The binder covers a surface of the BolA protein, from a yeast of the Candida/Lodderomyces clade, made up of an exposed strand edge and the helices and loops on either side of it.

The target sequence is: MFRRCIKSMSTSVSTKGPIETSIANKLTTNFKPTFLEVRNDSHKHAGHHGLRGATNTTESHFFVKMQSEAFNGLNLPSRHRLVYGALDDEFKNHGLHALQMKLKGTNETMN

The starting design, an 89-residue minibinder, is: QLYFEDDDGRLRLKSGKHYLELEFDENGEIEVIEYSFNVEVEIKNGILKILIFDDNGNSVYLVIDYKKLSTQETKDQIKSVFRDWLERQ

This is the structural model for those sequences.
């Protein structure tokens, strides 16, 4: 069989990196979400060759879609600050560079 | 049209009616902020933090080392992230 199938099985089962795992765990613990999607988008933002020496070039950009009661009654910037604040260590110490977010309270539709 | 410009202590990001403009003094402190949407900017301990958000719960948050802001790699990363966010709108 062609290597693509093997890489796909192996990669999708074992390639969630420590940063993606940490993000998912922290968001689950801190926000008890009714919906959570964490997606590694780093490949969309591939750096220049000068970034090849960086510690984290494969887990630097994430998208998070989350619904949580913790957001009910909060204005929009406050929701986003709660989330990126919960991930402060990832930004400061683990090379998380950018986070795109879609955040809704449970009193809102998740469109 | 998407438009990026970095000259003499300024960073300008524009696309149609979306824009963010930052002006920095010689010490790297933000002196001027202009924007078309909800934007929050903070500089702390040599780190630039930018939050851009809309009225529908979407946002993008960027953390940038000040000393690297003038590098082409950092400019390209900012452009890439901003372009992706605008396309999701």
């Amino acid at each position: 069989m062609f290597r693509r199938c093997i890489k796909s099985m192996s990669t999708s089962v074992s390639t969630k990196g420590p940063i993606e795992t940490s993000i998912a765990n922290k968001l689950t613990t801190n926000f008890k979400p009714t919906f959570l999607e964490v997606r590694n988008d780093s490949h969309k933002h591939a750096g220049h060759h000068g970034l090849r020496g960086a510690t984290n070039t494969t887990e630097s950009h994430f998208f998070v879609k989350m619904q949580s009661e913790a957001f009910n009654g909060l204005n929009l910037p406050s929701r986003h600050r709660l989330v990126y604040g919960a991930l402060d260590d990832e930004f400061k110490n683990h090379g998380l560079h950018a986070l795109q977010m879609k955040l809704k309270g449970t009193n809102e539709t998740m469109n | 049209q998407l438009y990026f410009e970095d000259d003499d202590g300024r960073l300008r990001l524009k696309s149609g009616k979306h824009y963010l403009e930052l002006e920095f003094d010689e010490n790297g402190e933000i002196e001027v902020i202009e924007y078309s949407f909800n934007v929050e900017v903070e500089i702390k301990n040599g780190i630039l933090k930018i939050l851009i958000f809309d009225d529908n719960g979407n946002s993008v948050y960027l953390v940038i080392d000040y000393k690297k802001l003038s590098t082409q790699e950092t400019k390209d990363q900012i452009k890439s992230v901003f372009r992706d966010w605008l396309e999701r709108q």

Binder residues 57, 59, 61 and 63 pair backbone to backbone with target Leu103, Met101, Leu99 and His97. On one flank, the binder's sheet meets the target helix bearing His80, Arg81 and Tyr84. On the other, the binder's helix lies against target His45, Leu51 and Gln100.

Every structure and every effect on binding described here comes from computation, not from experiment. Each mutant is a version of the binder, made from and compared with the incumbent, the best design so far.

Does p.Ser59Gln/p.Val63Phe reduce the binder's predicted affinity for the target?

Yes, it reduces it sharply. In the incumbent, Ser59 hydrogen-bonds to target His80 and Val63 rests on target Phe91. The mutant cannot be placed reliably on the target, so its contacts are unknown. Larger side chains may crowd the paired strands, but either mutation could be responsible.

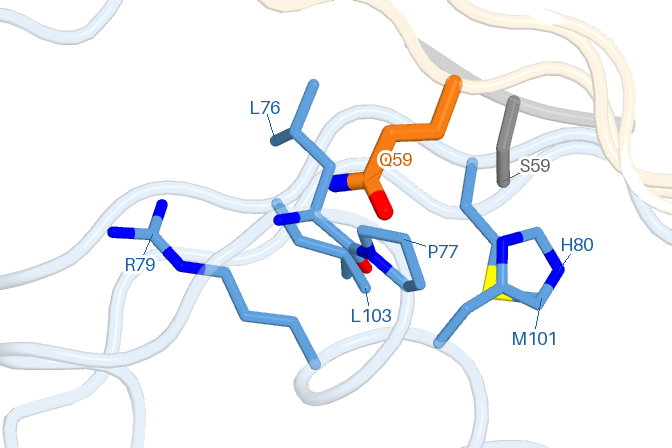
Position 59 in p.Ser59Gln near target His80 and Met101, with the old side chain gray, the new one orange and target residues blue. The close-ups each come from a single predicted structure, whose polar contacts are dashed; some don't hold up in repeat predictions, and the text doesn't count them.

Would p.Asn56Trp/p.Asp84Asn be expected to compromise the binder's hold on the target?

Yes, the predicted hold weakens greatly. Binder Trp56 keeps the backbone hydrogen bond to target Lys104 but loses the additional bond that asparagine makes. Binder Asn84 escapes the like charge of target Asp41 and trades a hydrogen bond to target Gln100 for one to His45. The lost bonds may matter, though the two mutations cannot be separated here.

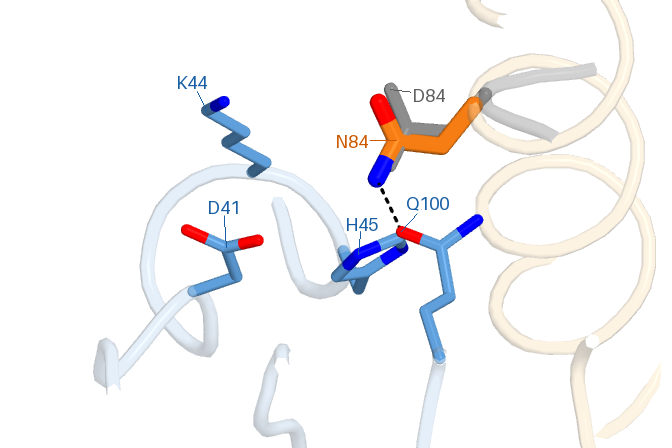
The p.Asp84Asn site beside target Asp41, Lys44, His45 and Gln100.

For p.Tyr61Ser/p.Asp84Glu, what is the direction of any change in binding?

Steeply downward: predicted binding deteriorates. The incumbent's Tyr61 lies against target Tyr84 and Phe91, and its Asp84 bonds to target Gln100. No dependable arrangement emerges for the mutant. Serine is probably too small to cover that aromatic patch, although the longer acid at 84 may also contribute.

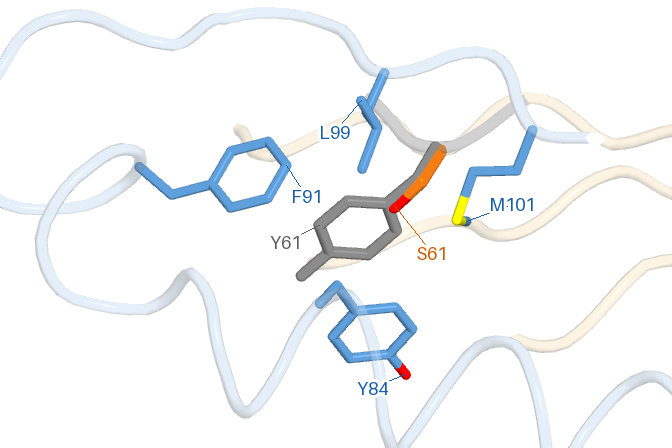
The p.Tyr61Ser site among target Tyr84, Phe91, Leu99 and Met101.

Does p.Asn58Trp/p.Trp85Asn lower the computed affinity?

Yes, it lowers it. Both original residues only graze the target, whereas Trp58 lies on target Gln100 and Lys102, and Asn85 hydrogen-bonds to that same glutamine. However, the binder's helix loses contacts from Asp76 to target His48 and from Ser80 and Val81 to target His45. Those losses may outweigh the gains, and the starting design remains the incumbent.

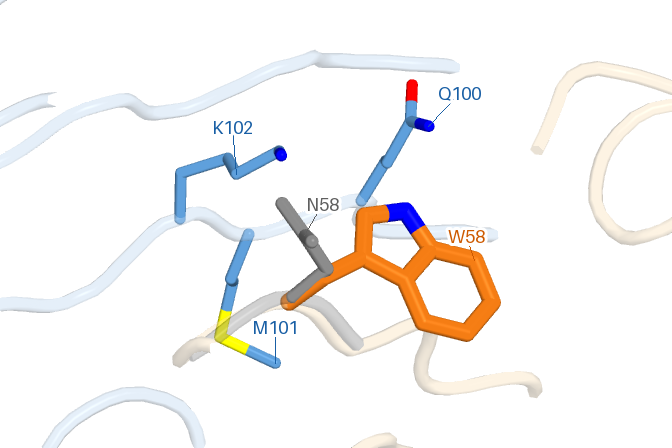
Binder position 58 in p.Asn58Trp, with target Gln100, Met101 and Lys102.

Would p.Leu62Ile/p.Gln77Phe likely compromise the modelled hold?

Unlikely; the hold is predicted to tighten, and both mutations carry forward. Binder Gln77 touches target Leu51 and hydrogen-bonds to His61, while Phe77 instead settles against target His49 and His97. Binder Ile62 makes less contact with target Ala98 than leucine does. An aromatic ring among histidines is a plausible source of the gain, but its effect is not isolated.

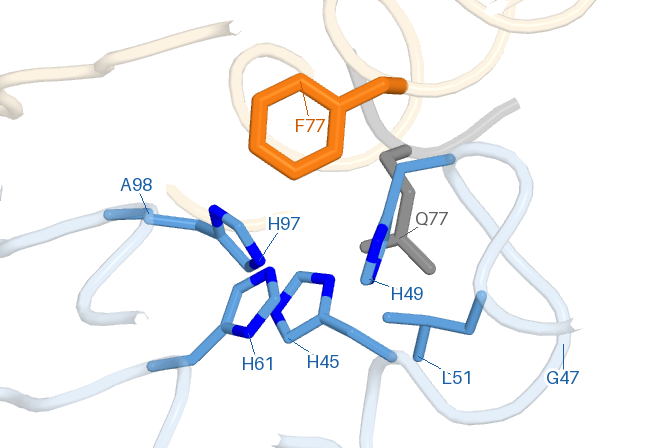
The p.Gln77Phe site with target His49, Leu51, His61 and His97.

Which way, if any, does binding move with p.Ser59Gly?

Upward: predicted binding improves, and Gly59 joins the incumbent. Glycine gives up serine's hydrogen bond and packing with target His80 but retains the backbone bond to target Met101. No new contact explains the gain. Space may be tight here, so that the strands pair more comfortably without a side chain.

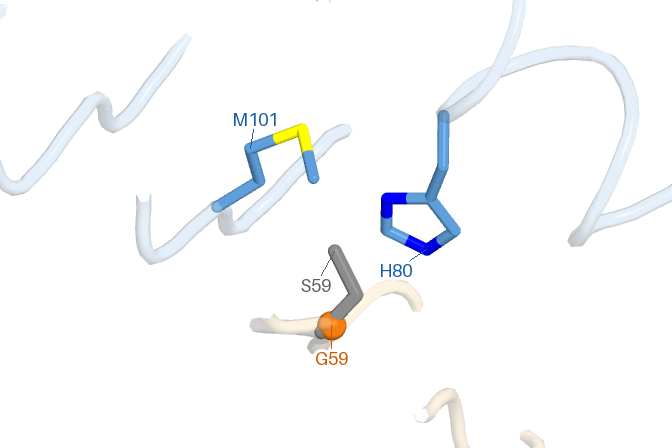
The p.Ser59Gly site next to target His80 and Met101.

Does p.Tyr61Met reduce the binder's expected affinity?

Yes, by a wide margin. Binder Met61 contacts target His80 and Met101, abandoning tyrosine's place on target Tyr84 and Phe91 and its backbone bond to Leu99. Binder Leu51 also leaves target Tyr84, and binder Phe53 leaves target His80. This single mutation suggests that the tyrosine helps seat the whole sheet.

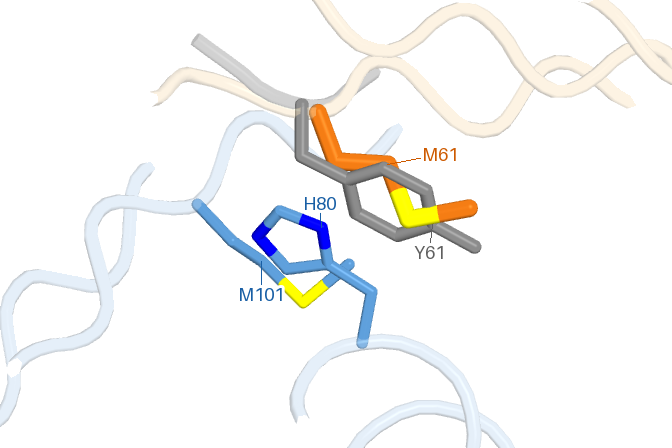
The p.Tyr61Met site near target His80 and Met101, with the old binder laid onto the new pose.

Would p.Tyr61Met/p.Leu69Phe be likely to loosen the binder's hold?

Yes, the computed hold is far weaker. Binder residue 69 moves from target Gly50 to Leu51 and Ala54. This time Met61 retains tyrosine's partners, yet binder Leu51 again loses target Tyr84, which binder Lys49 now touches. Reaching the same residues with a flexible chain apparently does not replace the fit of a ring.

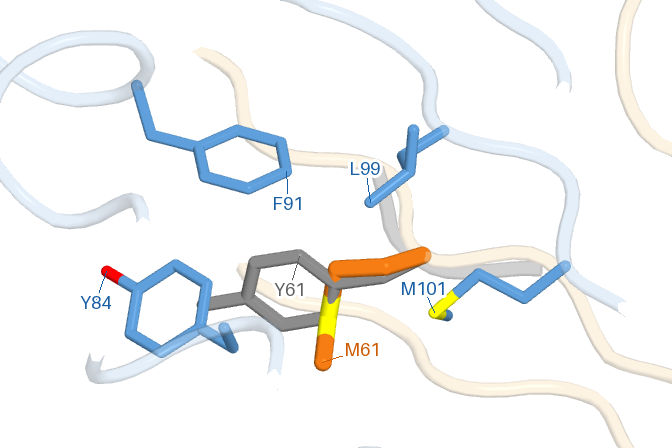
The p.Tyr61Met site with target Tyr84, Phe91, Leu99 and Met101.

For p.Tyr61Leu/p.Arg88Leu, in which direction does binding shift, if at all?

Downward: modelled binding deteriorates severely. Binder Leu61 still meets target Tyr84 and Phe91, but the neighbouring sheet loses packing on target Tyr84 and His80. Binder Leu88 forfeits arginine's salt bridge to target Asp41, its contact with Phe63 and its hydrogen bond to Gln100. Both flanks are disturbed, so the cost may be shared.

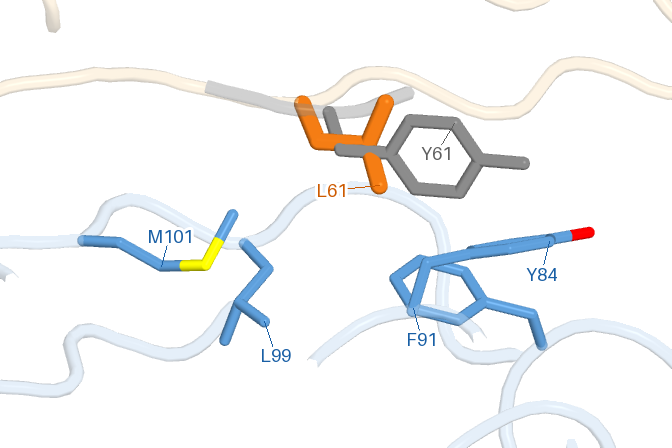
Binder position 61 in p.Tyr61Leu, facing target Tyr84, Phe91, Leu99 and Met101.

Does p.Tyr19Phe reduce the predicted affinity?

No, it leaves it about as it is, and the incumbent stays. Neither residue at binder position 19 makes lasting contact with the target, which probably explains why removing the hydroxyl matters so little.

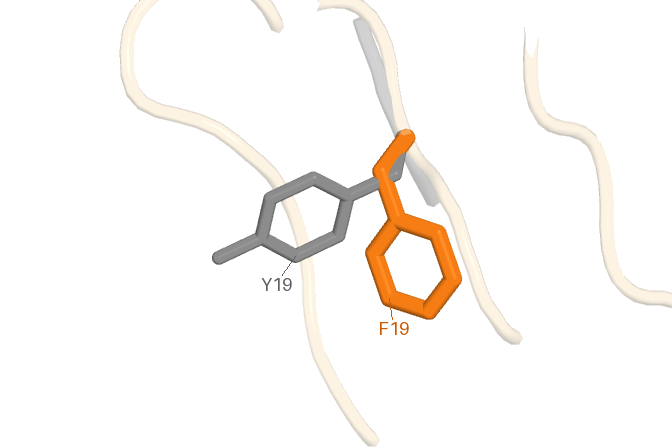
The p.Tyr19Phe site, with no target residue near enough to be drawn.

Would p.Lys44Glu/p.Leu69Phe likely compromise the computed hold?

Unlikely; a tighter hold is predicted, and this mutant becomes the incumbent. Where binder Leu69 touches target Gly50, Phe69 spreads over target Leu51, Gly53 and Ala54. Binder Ile64 and Phe77 also close around target Leu51. Binder position 44 has no stable target contact before or after, so this hydrophobic cluster is the likelier cause, though the charge reversal cannot be excluded.

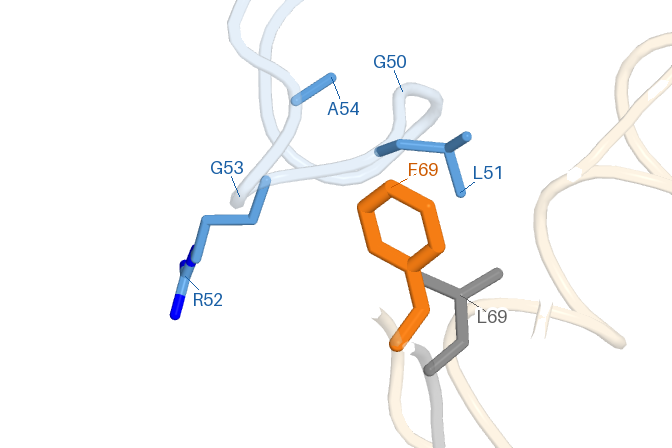
The p.Leu69Phe site beside target residues Gly50 through Ala54.

What is the direction of any change in binding for p.Ile62Leu/p.Ser80Glu?

There is no clear direction: predicted binding is about the same, and neither mutation is kept. Binder Glu80 preserves serine's hydrogen bond to target His45 and adds packing against His45 and His48, while binder Leu62 draws back from target Ala98. The two effects may cancel, or both may be small.

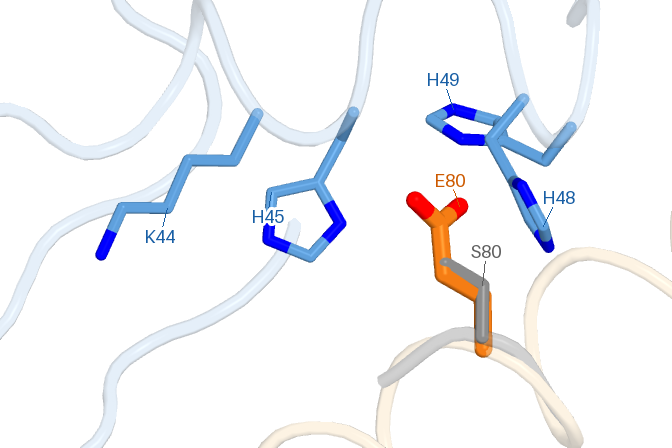
The p.Ser80Glu site with target Lys44, His45, His48 and His49.

Does p.Asp55Met/p.Tyr61Leu lower the modelled affinity?

Yes, it lowers it greatly. Binder residue 55 only brushes target Leu76 in either form. Binder Leu61 keeps tyrosine's partners, but binder Leu51, Phe53 and Ser80 lose target Tyr84, His80 and His45, respectively. Given the earlier replacements at 61, the missing ring is the more probable cause.

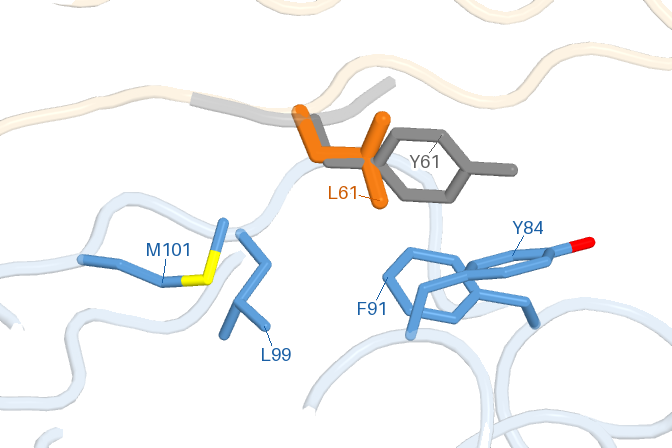
The p.Tyr61Leu site amid target Tyr84, Phe91, Leu99 and Met101.

Would p.Glu40Pro be expected to compromise the hold on the target?

Yes, the predicted hold weakens. Binder Glu40 forms a salt bridge with target Arg81, and proline offers no contact in its place. Farther away, binder Ser80 loses its bond to target His45 and binder Val81 leaves target Ala98. The lost charge pair probably matters, and proline, which lacks a backbone amide hydrogen, may also distort its strand.

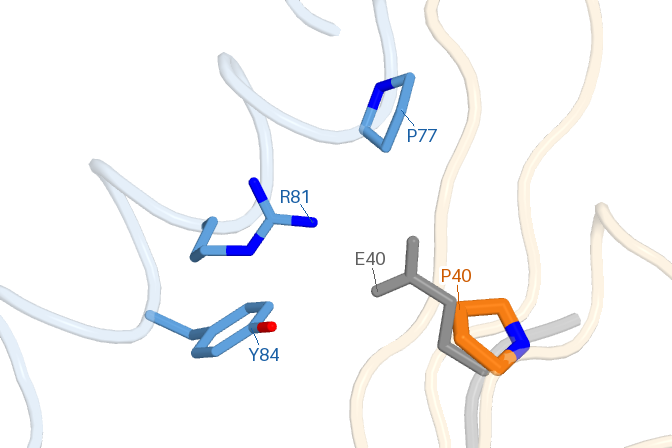
Binder position 40 in p.Glu40Pro, near target Pro77, Arg81 and Tyr84.

For p.Gly59Ile/p.Val60Ser, which way does binding go, if it changes?

Far downward: computed binding deteriorates. The incumbent's Gly59 pairs with target Met101 and its Val60 leans on target Gln100, but the mutant's position is too uncertain to give contacts. Crowding by isoleucine would agree with the glutamine and glycine results at 59, although losing valine's nonpolar surface could also hurt.

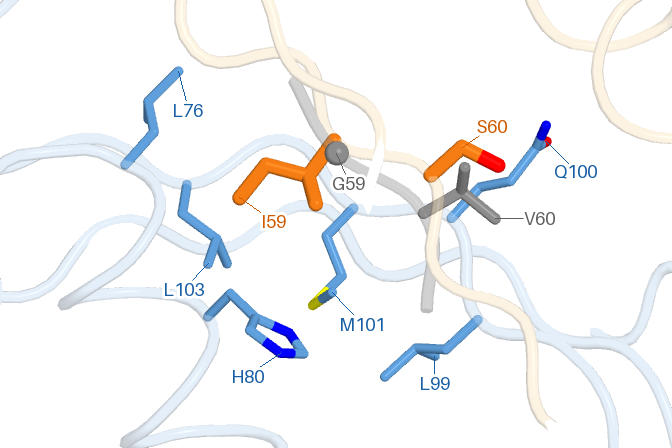
The p.Gly59Ile/p.Val60Ser sites with target His80, Gln100 and Met101.

Does p.Asn56Ser reduce the binder's predicted affinity?

No, it leaves it essentially unchanged, and Asn56 stays. Serine keeps the backbone hydrogen bond to target Lys104 and loses the additional one, which therefore seems dispensable. That loss alone is unlikely to explain the earlier p.Asn56Trp/p.Asp84Asn result, leaving tryptophan's bulk or the change at 84 as candidates.

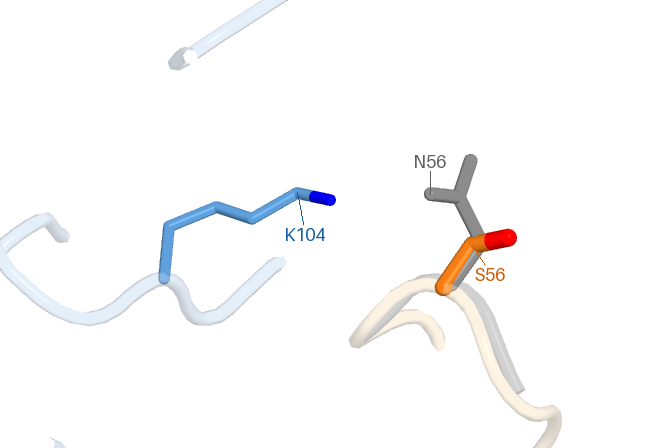
The p.Asn56Ser site beside target Lys104.

The best design overall is p.Lys44Glu/p.Ser59Gly/p.Leu62Ile/p.Leu69Phe/p.Gln77Phe. It is predicted to bind far better than the starting design, with a confidently modelled interface.

Its sequence is: QLYFEDDDGRLRLKSGKHYLELEFDENGEIEVIEYSFNVEVEIENGILKILIFDDNGNGVYIVIDYKKFSTQETKDFIKSVFRDWLERQ

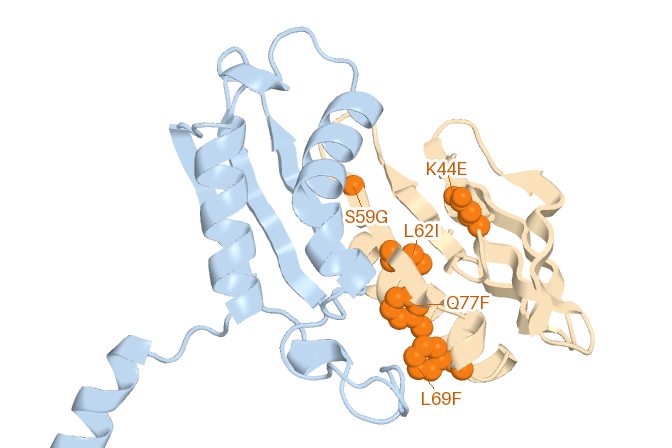
The whole final complex, with the target pale blue, the binder pale orange and the side chains that differ from the start as orange spheres.

Against this target, the predictions favor a binder strand that pairs along target His97 to Leu103, with glycine at binder position 59 and tyrosine at 61, covering target Tyr84 and Phe91. They also favor phenylalanines at binder positions 69 and 77 around target Leu51, though each arrives with a second mutation. Binder Glu40 is worth keeping opposite target Arg81. On less direct evidence, so are binder Val60, Val63, Asp84 and Arg88, which together engage target Phe91, Gln100 and Asp41.

The predictions tolerate modest changes at binder positions 19 and 56. They argue against small or aliphatic replacements for Tyr61, proline at 40 and, probably, bulk at 59. They also caution against judging a mutation by its new contacts alone, since a local gain can come with a poorer fit elsewhere along the sheet or helix.